# A nanobody on the helical face of a MarR-family regulator

The surface covered by this nanobody belonged to a MarR-family transcriptional regulator. It was mostly helical, with nonpolar side chains lying among glutamates and neutral polar residues.

Target sequence: MKDFEKLYEATTKLVSTSLKVKDDLKKMFKQNGYDITTDHYALLRFLWEQDGISQIDLCEKSCKDKSNTTRILDVMKNKGLIVRKVDVKDRRKFQIFLTDLGRELEEPLNEIASIYATETFKSISDEELPLFTDILDRIGK

Starting nanobody: QLQLVESGGGLVQAGGSMRLSCAASRNLGIMYMGWHRQAPGKQRELVAKILDGDITYADSVKGRFTISRDNTKNTVYLQMNSLKVEDTAVYYCAAWVRSSPKMYWGQGTQVTVSS

Computed backbone of the complex, before any changes:
């Protein structure tokens, strides 16, 4: 049926586009002197809004599993961007805090990301963008 | 490669005005032009930018500073009015070209606001 072929094409485009977007942003960070992946940047954005957020909340907000989030946070710790503190109420849980280096990255990384987002969506009108976001919110529900 | 040349800095009394200019060396597909500043002992911060036609100002300068761009000259201007001592900084021009995903920076120009 044409319906399956169209659904498969849409799924393929969604996956390939997301991978390209992530890789391009990582390359832009690197070209500007920042050894930061898109996954690191995504977690930094949550931390810039809420320092001391729990690792569990980071997993939920980032839509990543616990082991993947732990691996990303380990790399970020080794880069000197964060520290972990054991939760006072549950010693198996961690709160994540920015270092000064992690705080200092907010302006430059957000500037690069804003330029990248502008270029990435340059062919998408102001009217189309919220419709696109709404469609994405409904996929997989 | 893109070169950016700032001009117009100097010493000014508080309450005064100053205009900065930044000329780009090429007529490229420049999608971003903006001004950043760095005061002694502080991080560089955005002052004002034009990104694909959209203008953004830092909260600390809204209503006092005006950014504009002359596309025929590949030049961006920063008109700074009602200057305060806390506006004292080195002001850097920045630009981003569509074909080369890199921020280009000028050498900076000193602005000193005396009381």
């Amino acid at each position: 049926m044409k319906d399956f072929e169209k659904l498969y094409e849409a799924t393929t485009k969604l996956v390939s586009t997301s991978l390209k977007v992530k890789d391009d942003l990582k390359k832009m960070f690197k070209q500007n002197g920042y050894d930061i992946t898109t996954d690191h940047y995504a977690l930094l954005r949550f931390l810039w809004e809420q320092d001391g957020i729990s690792q569990i909340d980071l997993c939920e907000k980032s839509c990543k599993d616990k082991s993947n989030t732990t691996r990303i946070l380990d790399v970020m710790k080794n880069k000197g961007l964060i520290v972990r503190k054991v939760d006072v109420k549950d010693r198996r849980k961690f709160q994540i805090f920015l270092t000064d280096l992690g705080r200092e990255l907010e302006e430059p990384l957000n500037e690069i990301a804003s330029i990248y987002a502008t270029e990435t969506f340059k062919s998408i009108s102001d009217e189309e963008l919220p419709l696109f976001t709404d469609i994405l919110d409904r996929i997989g529900k | 490669q893109l070169q950016l040349v700032e001009s117009g800095g100097g010493l000014v009394q508080a309450g005064g005005s100053m205009r900065l200019s930044c000329a780009a060396s090429r007529n490229l597909g420049i999608m971003y032009m903006g001004w950043h500043r760095q005061a002694p002992g502080k991080q560089r911060e955005l002052v004002a930018k034009i990104l694909d036609g959209d203008i953004t100002y830092a909260d600390s300068v809204k209503g006092r500073f005006t950014i504009s761009r002359d596309n025929t000259k590949n030049t961006v201007y920063l008109q700074m009015n009602s200057l305060k001592v806390e506006d004292t900084a080195v002001y850097y021009c920045a630009a981003w070209v569509r074909s080369s995903p890199k921020m280009y920076w000028g050498q900076g120009t000193q602005v000193t606001v005396s009381s």

Residues are numbered sequentially along each chain, without antibody conventions. The binder's CDR1 and CDR2 loops met the target between E111 and E119, CDR3 reached from target M28 and N32 to E119, and the framework touched target E104 and E107. All structures and binding effects here were computed and would need experimental confirmation. Each variant was built on and compared with the best so far, called the working design.

## 1. K102Y

In CDR3, K102 grazed target Q31 and N32. With tyrosine there, the nanobody was predicted to bind more loosely. No reliable pose emerged to explain why such a marginal contact mattered, and lysine stayed.

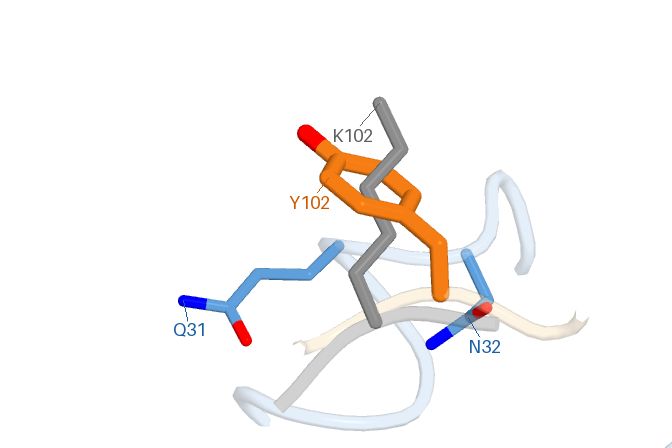
K102Y beside target Q31 and N32, with the old side chain gray, the new one orange and target residues blue. Throughout, dashed lines are the polar contacts of just the one model drawn; some don't hold up in repeat predictions, and the text doesn't count them.

## 2. G29D+M31I

In CDR1, G29 had no steady contact, while M31 lay against target I115, T118 and E119. The pair showed a gain in predicted affinity and entered the working design. Binder D29 made no lasting contact and I31 touched only target E119, so the contacts explained neither the gain nor which swap supplied it.

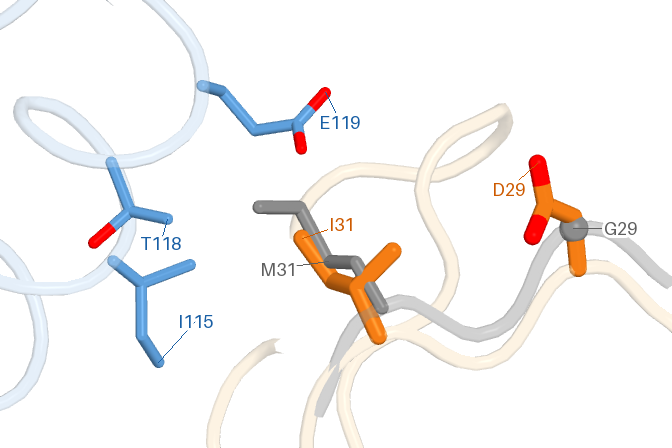
G29D+M31I with target I115, T118 and E119.

## 3. I31Y+M103Y

Binder I31 rested on target E119, and M103 in CDR3 formed a backbone hydrogen bond with target N32. The swaps were computed to be strongly unfavorable for binding. The variant could not be placed confidently; either bulky ring may have crowded the interface.

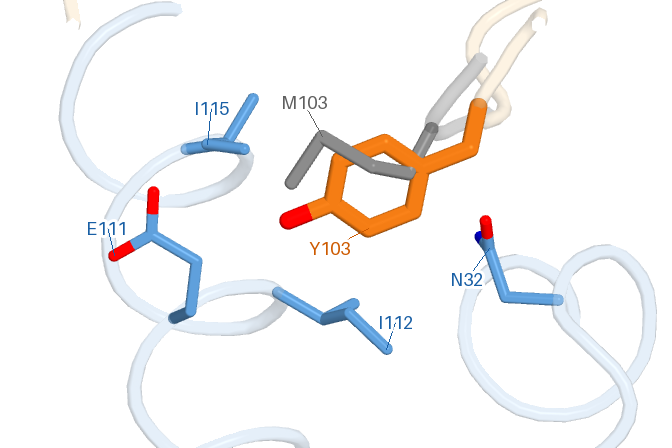
M103Y with target N32, E111, I112 and I115.

## 4. D52S+R98N

D52 in CDR2 touched target T118, while R98 in CDR3 formed a salt bridge with target E119, close to K122. With both swaps, the nanobody ended up a far weaker predicted binder. Its pose was uncertain. Losing the charge pair was a plausible cause, though neither swap was isolated.

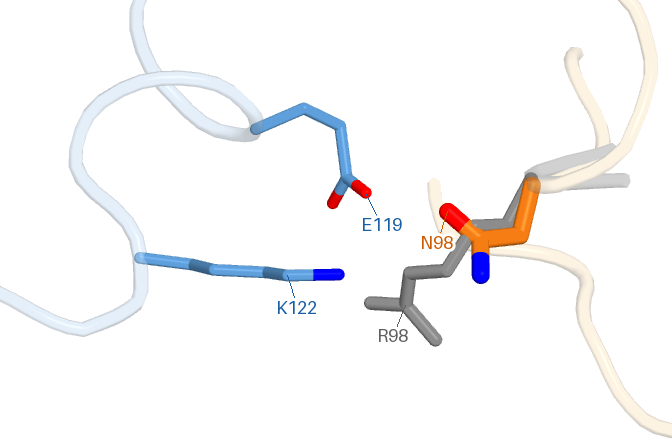
R98N laid onto the earlier pose, near target E119 and K122.

## 5. W96F

W96 in CDR3 sat against target M28, N32, I112 and I115. The swap was computed to be beneficial and was kept. Phenylalanine retained M28 and I115. In the framework, H36 and R44 gained contact with target E107 and Q43 with target R103, while L46 lost its backbone hydrogen bond to E107. The smaller ring may have let the nanobody settle differently.

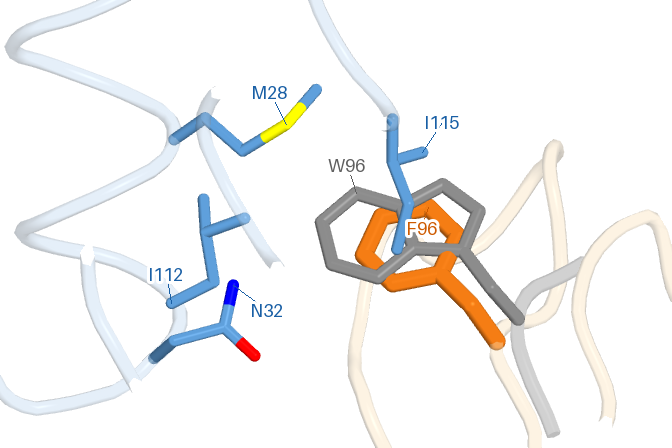
W96F among target M28, N32, I112 and I115.

## 6. F96I+R98Q

Binder F96 covered target M28 and I115, and R98 lay against and paired with target E119. This variant was predicted to bind much more loosely. It had no dependable pose, and the loss could have reflected the missing ring, the missing charge or both.

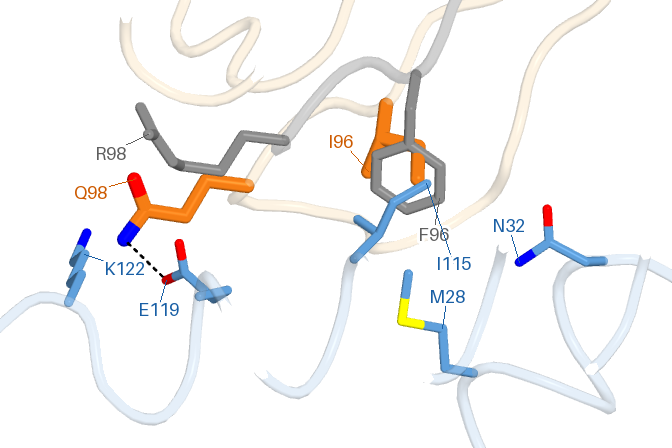
F96I+R98Q with target M28, N32, I115, E119 and K122.

## 7. I31T+D52N

Binder I31 touched target E119, and D52 rested on target T118 near that same glutamate. Compared with the working design, the variant showed a large loss of predicted affinity. No trustworthy pose resulted. Threonine may have spoiled a nonpolar contact, but this pair alone could not assign the blame.

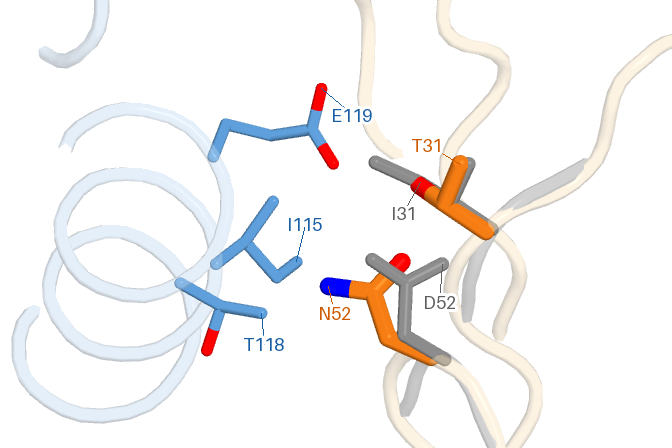
I31T+D52N laid onto the earlier pose, with target I115, T118 and E119.

## 8. Y32H

Y32 in CDR1 hydrogen-bonded to target E111 and leaned on both E111 and I115. Histidine was predicted to be highly unfavorable. The binding geometry was left uncertain, but a shorter, more polar ring probably could not both reach the carboxylate and cover the isoleucine.

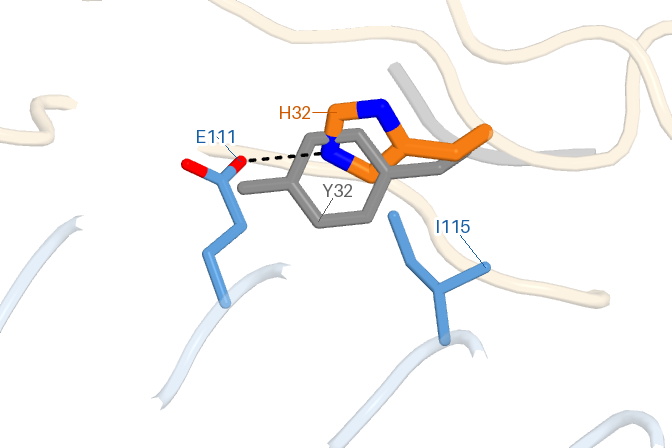
Y32H beside target E111 and I115.

## 9. D52T

Binder D52 lay on target T118, near the like charge of E119. Swapping in threonine left a much weaker predicted binder. T52 still touched T118, but framework H36 and R44 lost their contacts with target E107, including the R44 salt bridge. Branching close to the backbone may have altered the loop and tilted the nanobody.

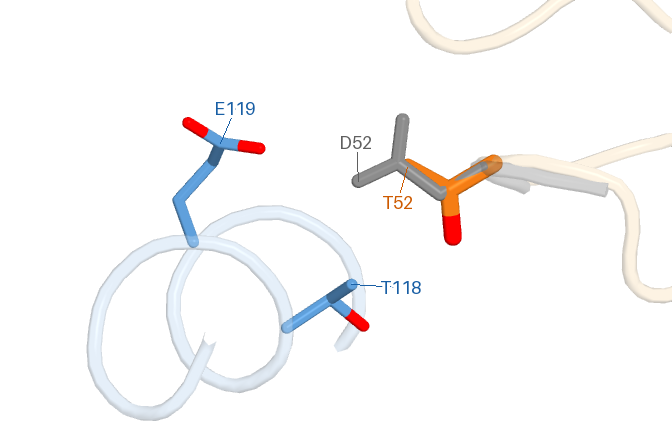
D52T beside target T118 and E119.

## 10. M103N

Binder M103 made a backbone hydrogen bond with target N32. The computed verdict on asparagine was severely detrimental. No convincing pose was found. A backbone bond does not readily explain a side-chain preference, so methionine may have helped support the shape of CDR3.

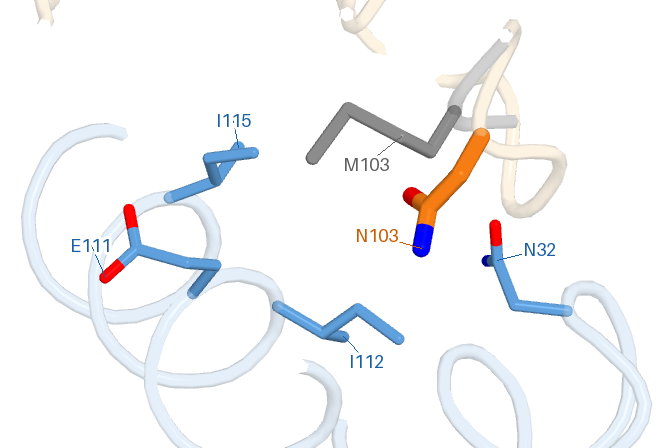
M103N laid onto the earlier pose, with target N32, E111, I112 and I115.

## 11. T56Y+P101Q

T56 in CDR2 had no steady contact. P101 in CDR3 touched target M28 and Q31 and made a backbone hydrogen bond with N32. The variant was predicted to bind more tightly and became the working design.

Binder Q101 kept the backbone bond, and Y56 found no regular partner. Binder K102 settled against target Q31, while R98 lost its packing against target E119 but kept the salt bridge. Removing proline may have relaxed CDR3, although either swap could have been responsible.

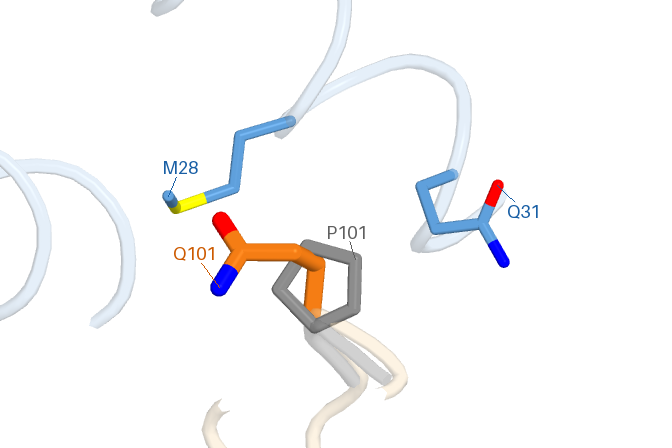
P101Q beside target M28 and Q31.

## 12. R98P+S100T

Binder R98 paired with target E119, and S100 in CDR3 brushed target Q31. Relative to the working design, predicted affinity fell. Binder T100 gained a backbone hydrogen bond with Q31, but P98 made no steady contact and D52 left target T118. The new bond apparently could not offset these losses.

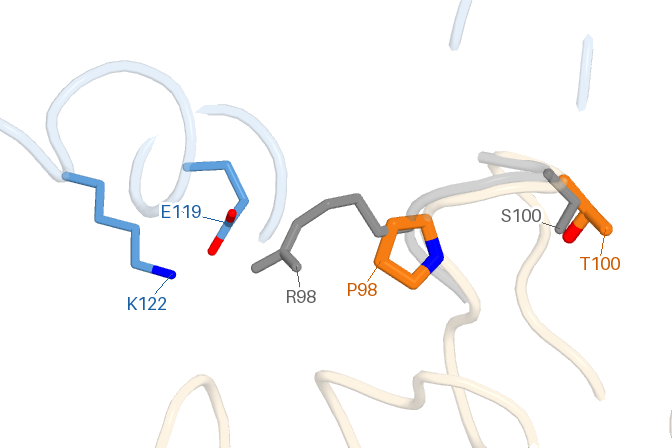
R98P+S100T with target E119 and K122.

## 13. D52E+S100A

Binder D52 touched target T118, and S100 only skimmed target Q31. The pair was computed to be neutral for binding and was not kept. Binder E52 held T118 and remained near target E119, A100 made a backbone hydrogen bond with Q31, and K102 lost its Q31 contact. The longer acid seemed to fill the same role.

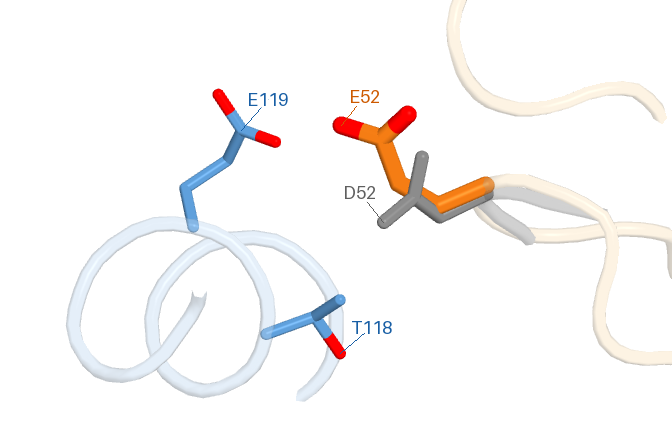
D52E beside target T118 and E119.

## 14. D52E+S100T

The swaps again replaced binder D52, on target T118, and S100, at the edge of target Q31. The nanobody ended up with about the same predicted affinity as the working design, which stayed. Binder E52 kept T118, and T100 made the backbone bond with Q31. Threonine's tolerance here pointed to R98P as the likelier liability in design 12.

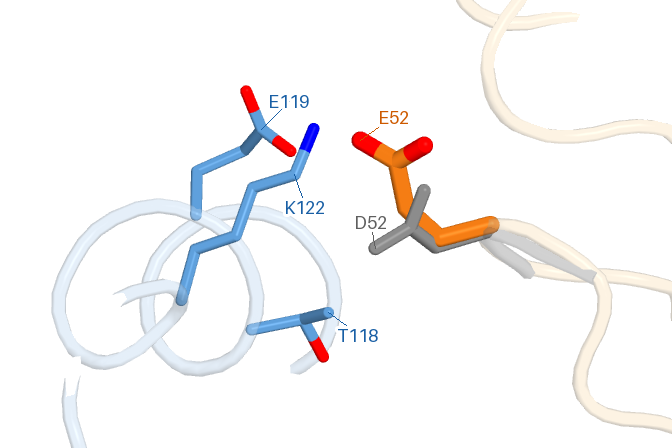
D52E with target T118, E119 and K122.

## 15. I31H+R98Y

Binder I31 and R98 both met target E119, by packing and by salt bridge respectively. Their replacement was predicted to be very detrimental. H31 had no stable contact, while Y98 lay on target I115 and E119. Binder Q101 reached target M28, but L46 and D52 lost target E111 and T118 respectively. Aromatic packing seemingly could not replace the original hold on the glutamate.

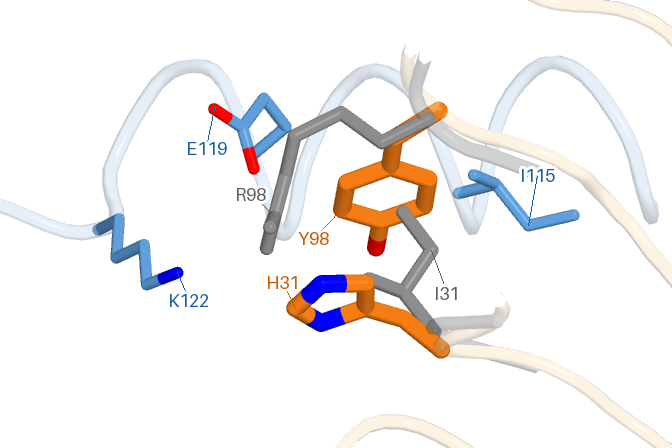
I31H+R98Y with target I115, E119 and K122.

## 16. L51E

L51 in CDR2 covered target I115 and T118. With glutamate there, modelled binding was looser. E51 kept both contacts and added hydrogen bonds to target S114, T118 and the I115 backbone. Those bonds probably did not repay the cost of stripping water from a carboxylate against a partly nonpolar, already acidic helix.

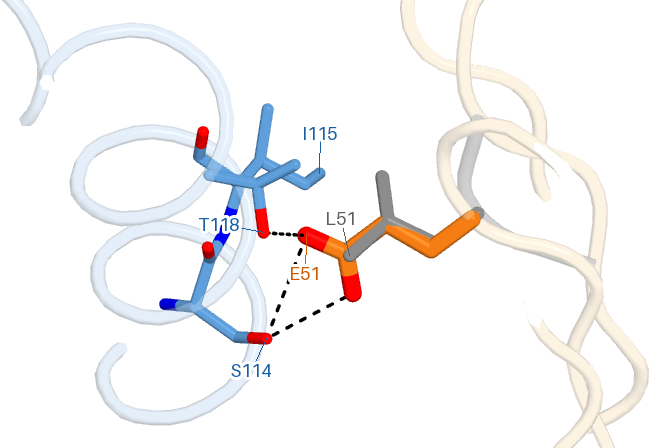
L51E beside target S114, I115 and T118.

## 17. Y32R+R98D

Binder Y32 bonded to target E111 and touched I115, while R98 paired with target E119. Against the working design, the variant showed a steep drop in predicted affinity. It could not be positioned reliably. Aspartate would be expected to repel E119, and arginine lacked tyrosine's ring, so either swap could have contributed.

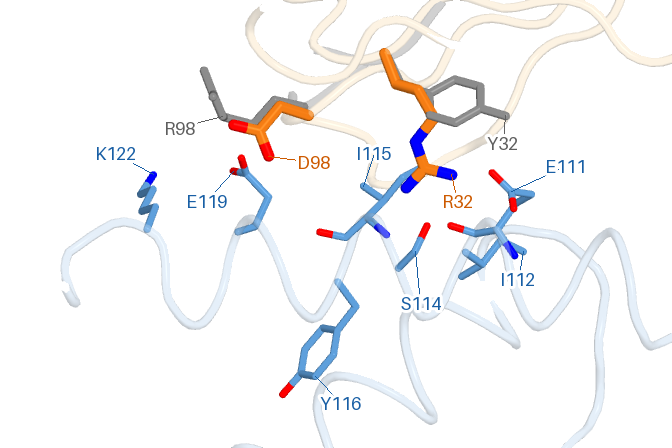
Y32R+R98D laid onto the earlier pose, with target residues including E111, I115, E119 and K122.

## 18. D52N+Y56N

Binder D52 sat on target T118 near E119, and Y56 had no steady partner. The computed effect was inconsequential, and the working design stayed. N52 hydrogen-bonded to target E119, while N56 made no lasting contact. Unless the swaps offset each other, position 52 needed no charge, making I31T the likelier problem in design 7.

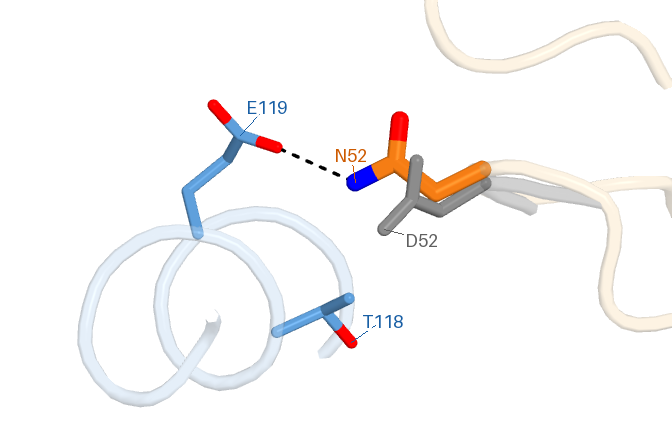
D52N beside target T118 and E119.

## The resulting nanobody

Design 11 ranked best overall, carrying G29D+M31I+T56Y+W96F+P101Q. Its predicted binding was far better than the starting nanobody's, and its interface was modelled with moderate confidence.

Final sequence: QLQLVESGGGLVQAGGSMRLSCAASRNLDIIYMGWHRQAPGKQRELVAKILDGDIYYADSVKGRFTISRDNTKNTVYLQMNSLKVEDTAVYYCAAFVRSSQKMYWGQGTQVTVSS

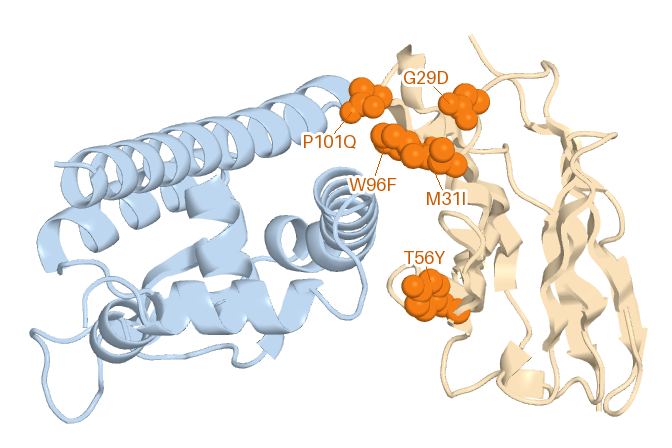
The final complex, with the target pale blue, the binder pale orange and side chains that differ from the start as orange spheres.

## What this target wants from a binder

The predictions favored nonpolar cover for target M28 and I115, surrounded by partners for the glutamates. On the binder, that meant phenylalanine over tryptophan at 96, leucine at 51, and tyrosine at 32 to span target I115 and E111. Arginine at 98 and isoleucine at 31 suited target E119, although both were varied only in paired swaps. Binder K49 paired with target E111, and framework H36 and R44 engaged target E107, but none of these was varied.

Binder position 103 favored methionine over asparagine. Position 52 appeared to accept aspartate, glutamate or asparagine, and position 100 several small side chains. The predictions argued against threonine at 52, histidine at 32, glutamate at 51 and every combination that removed R98. Extra hydrogen bonds alone were no guarantee of tighter predicted binding.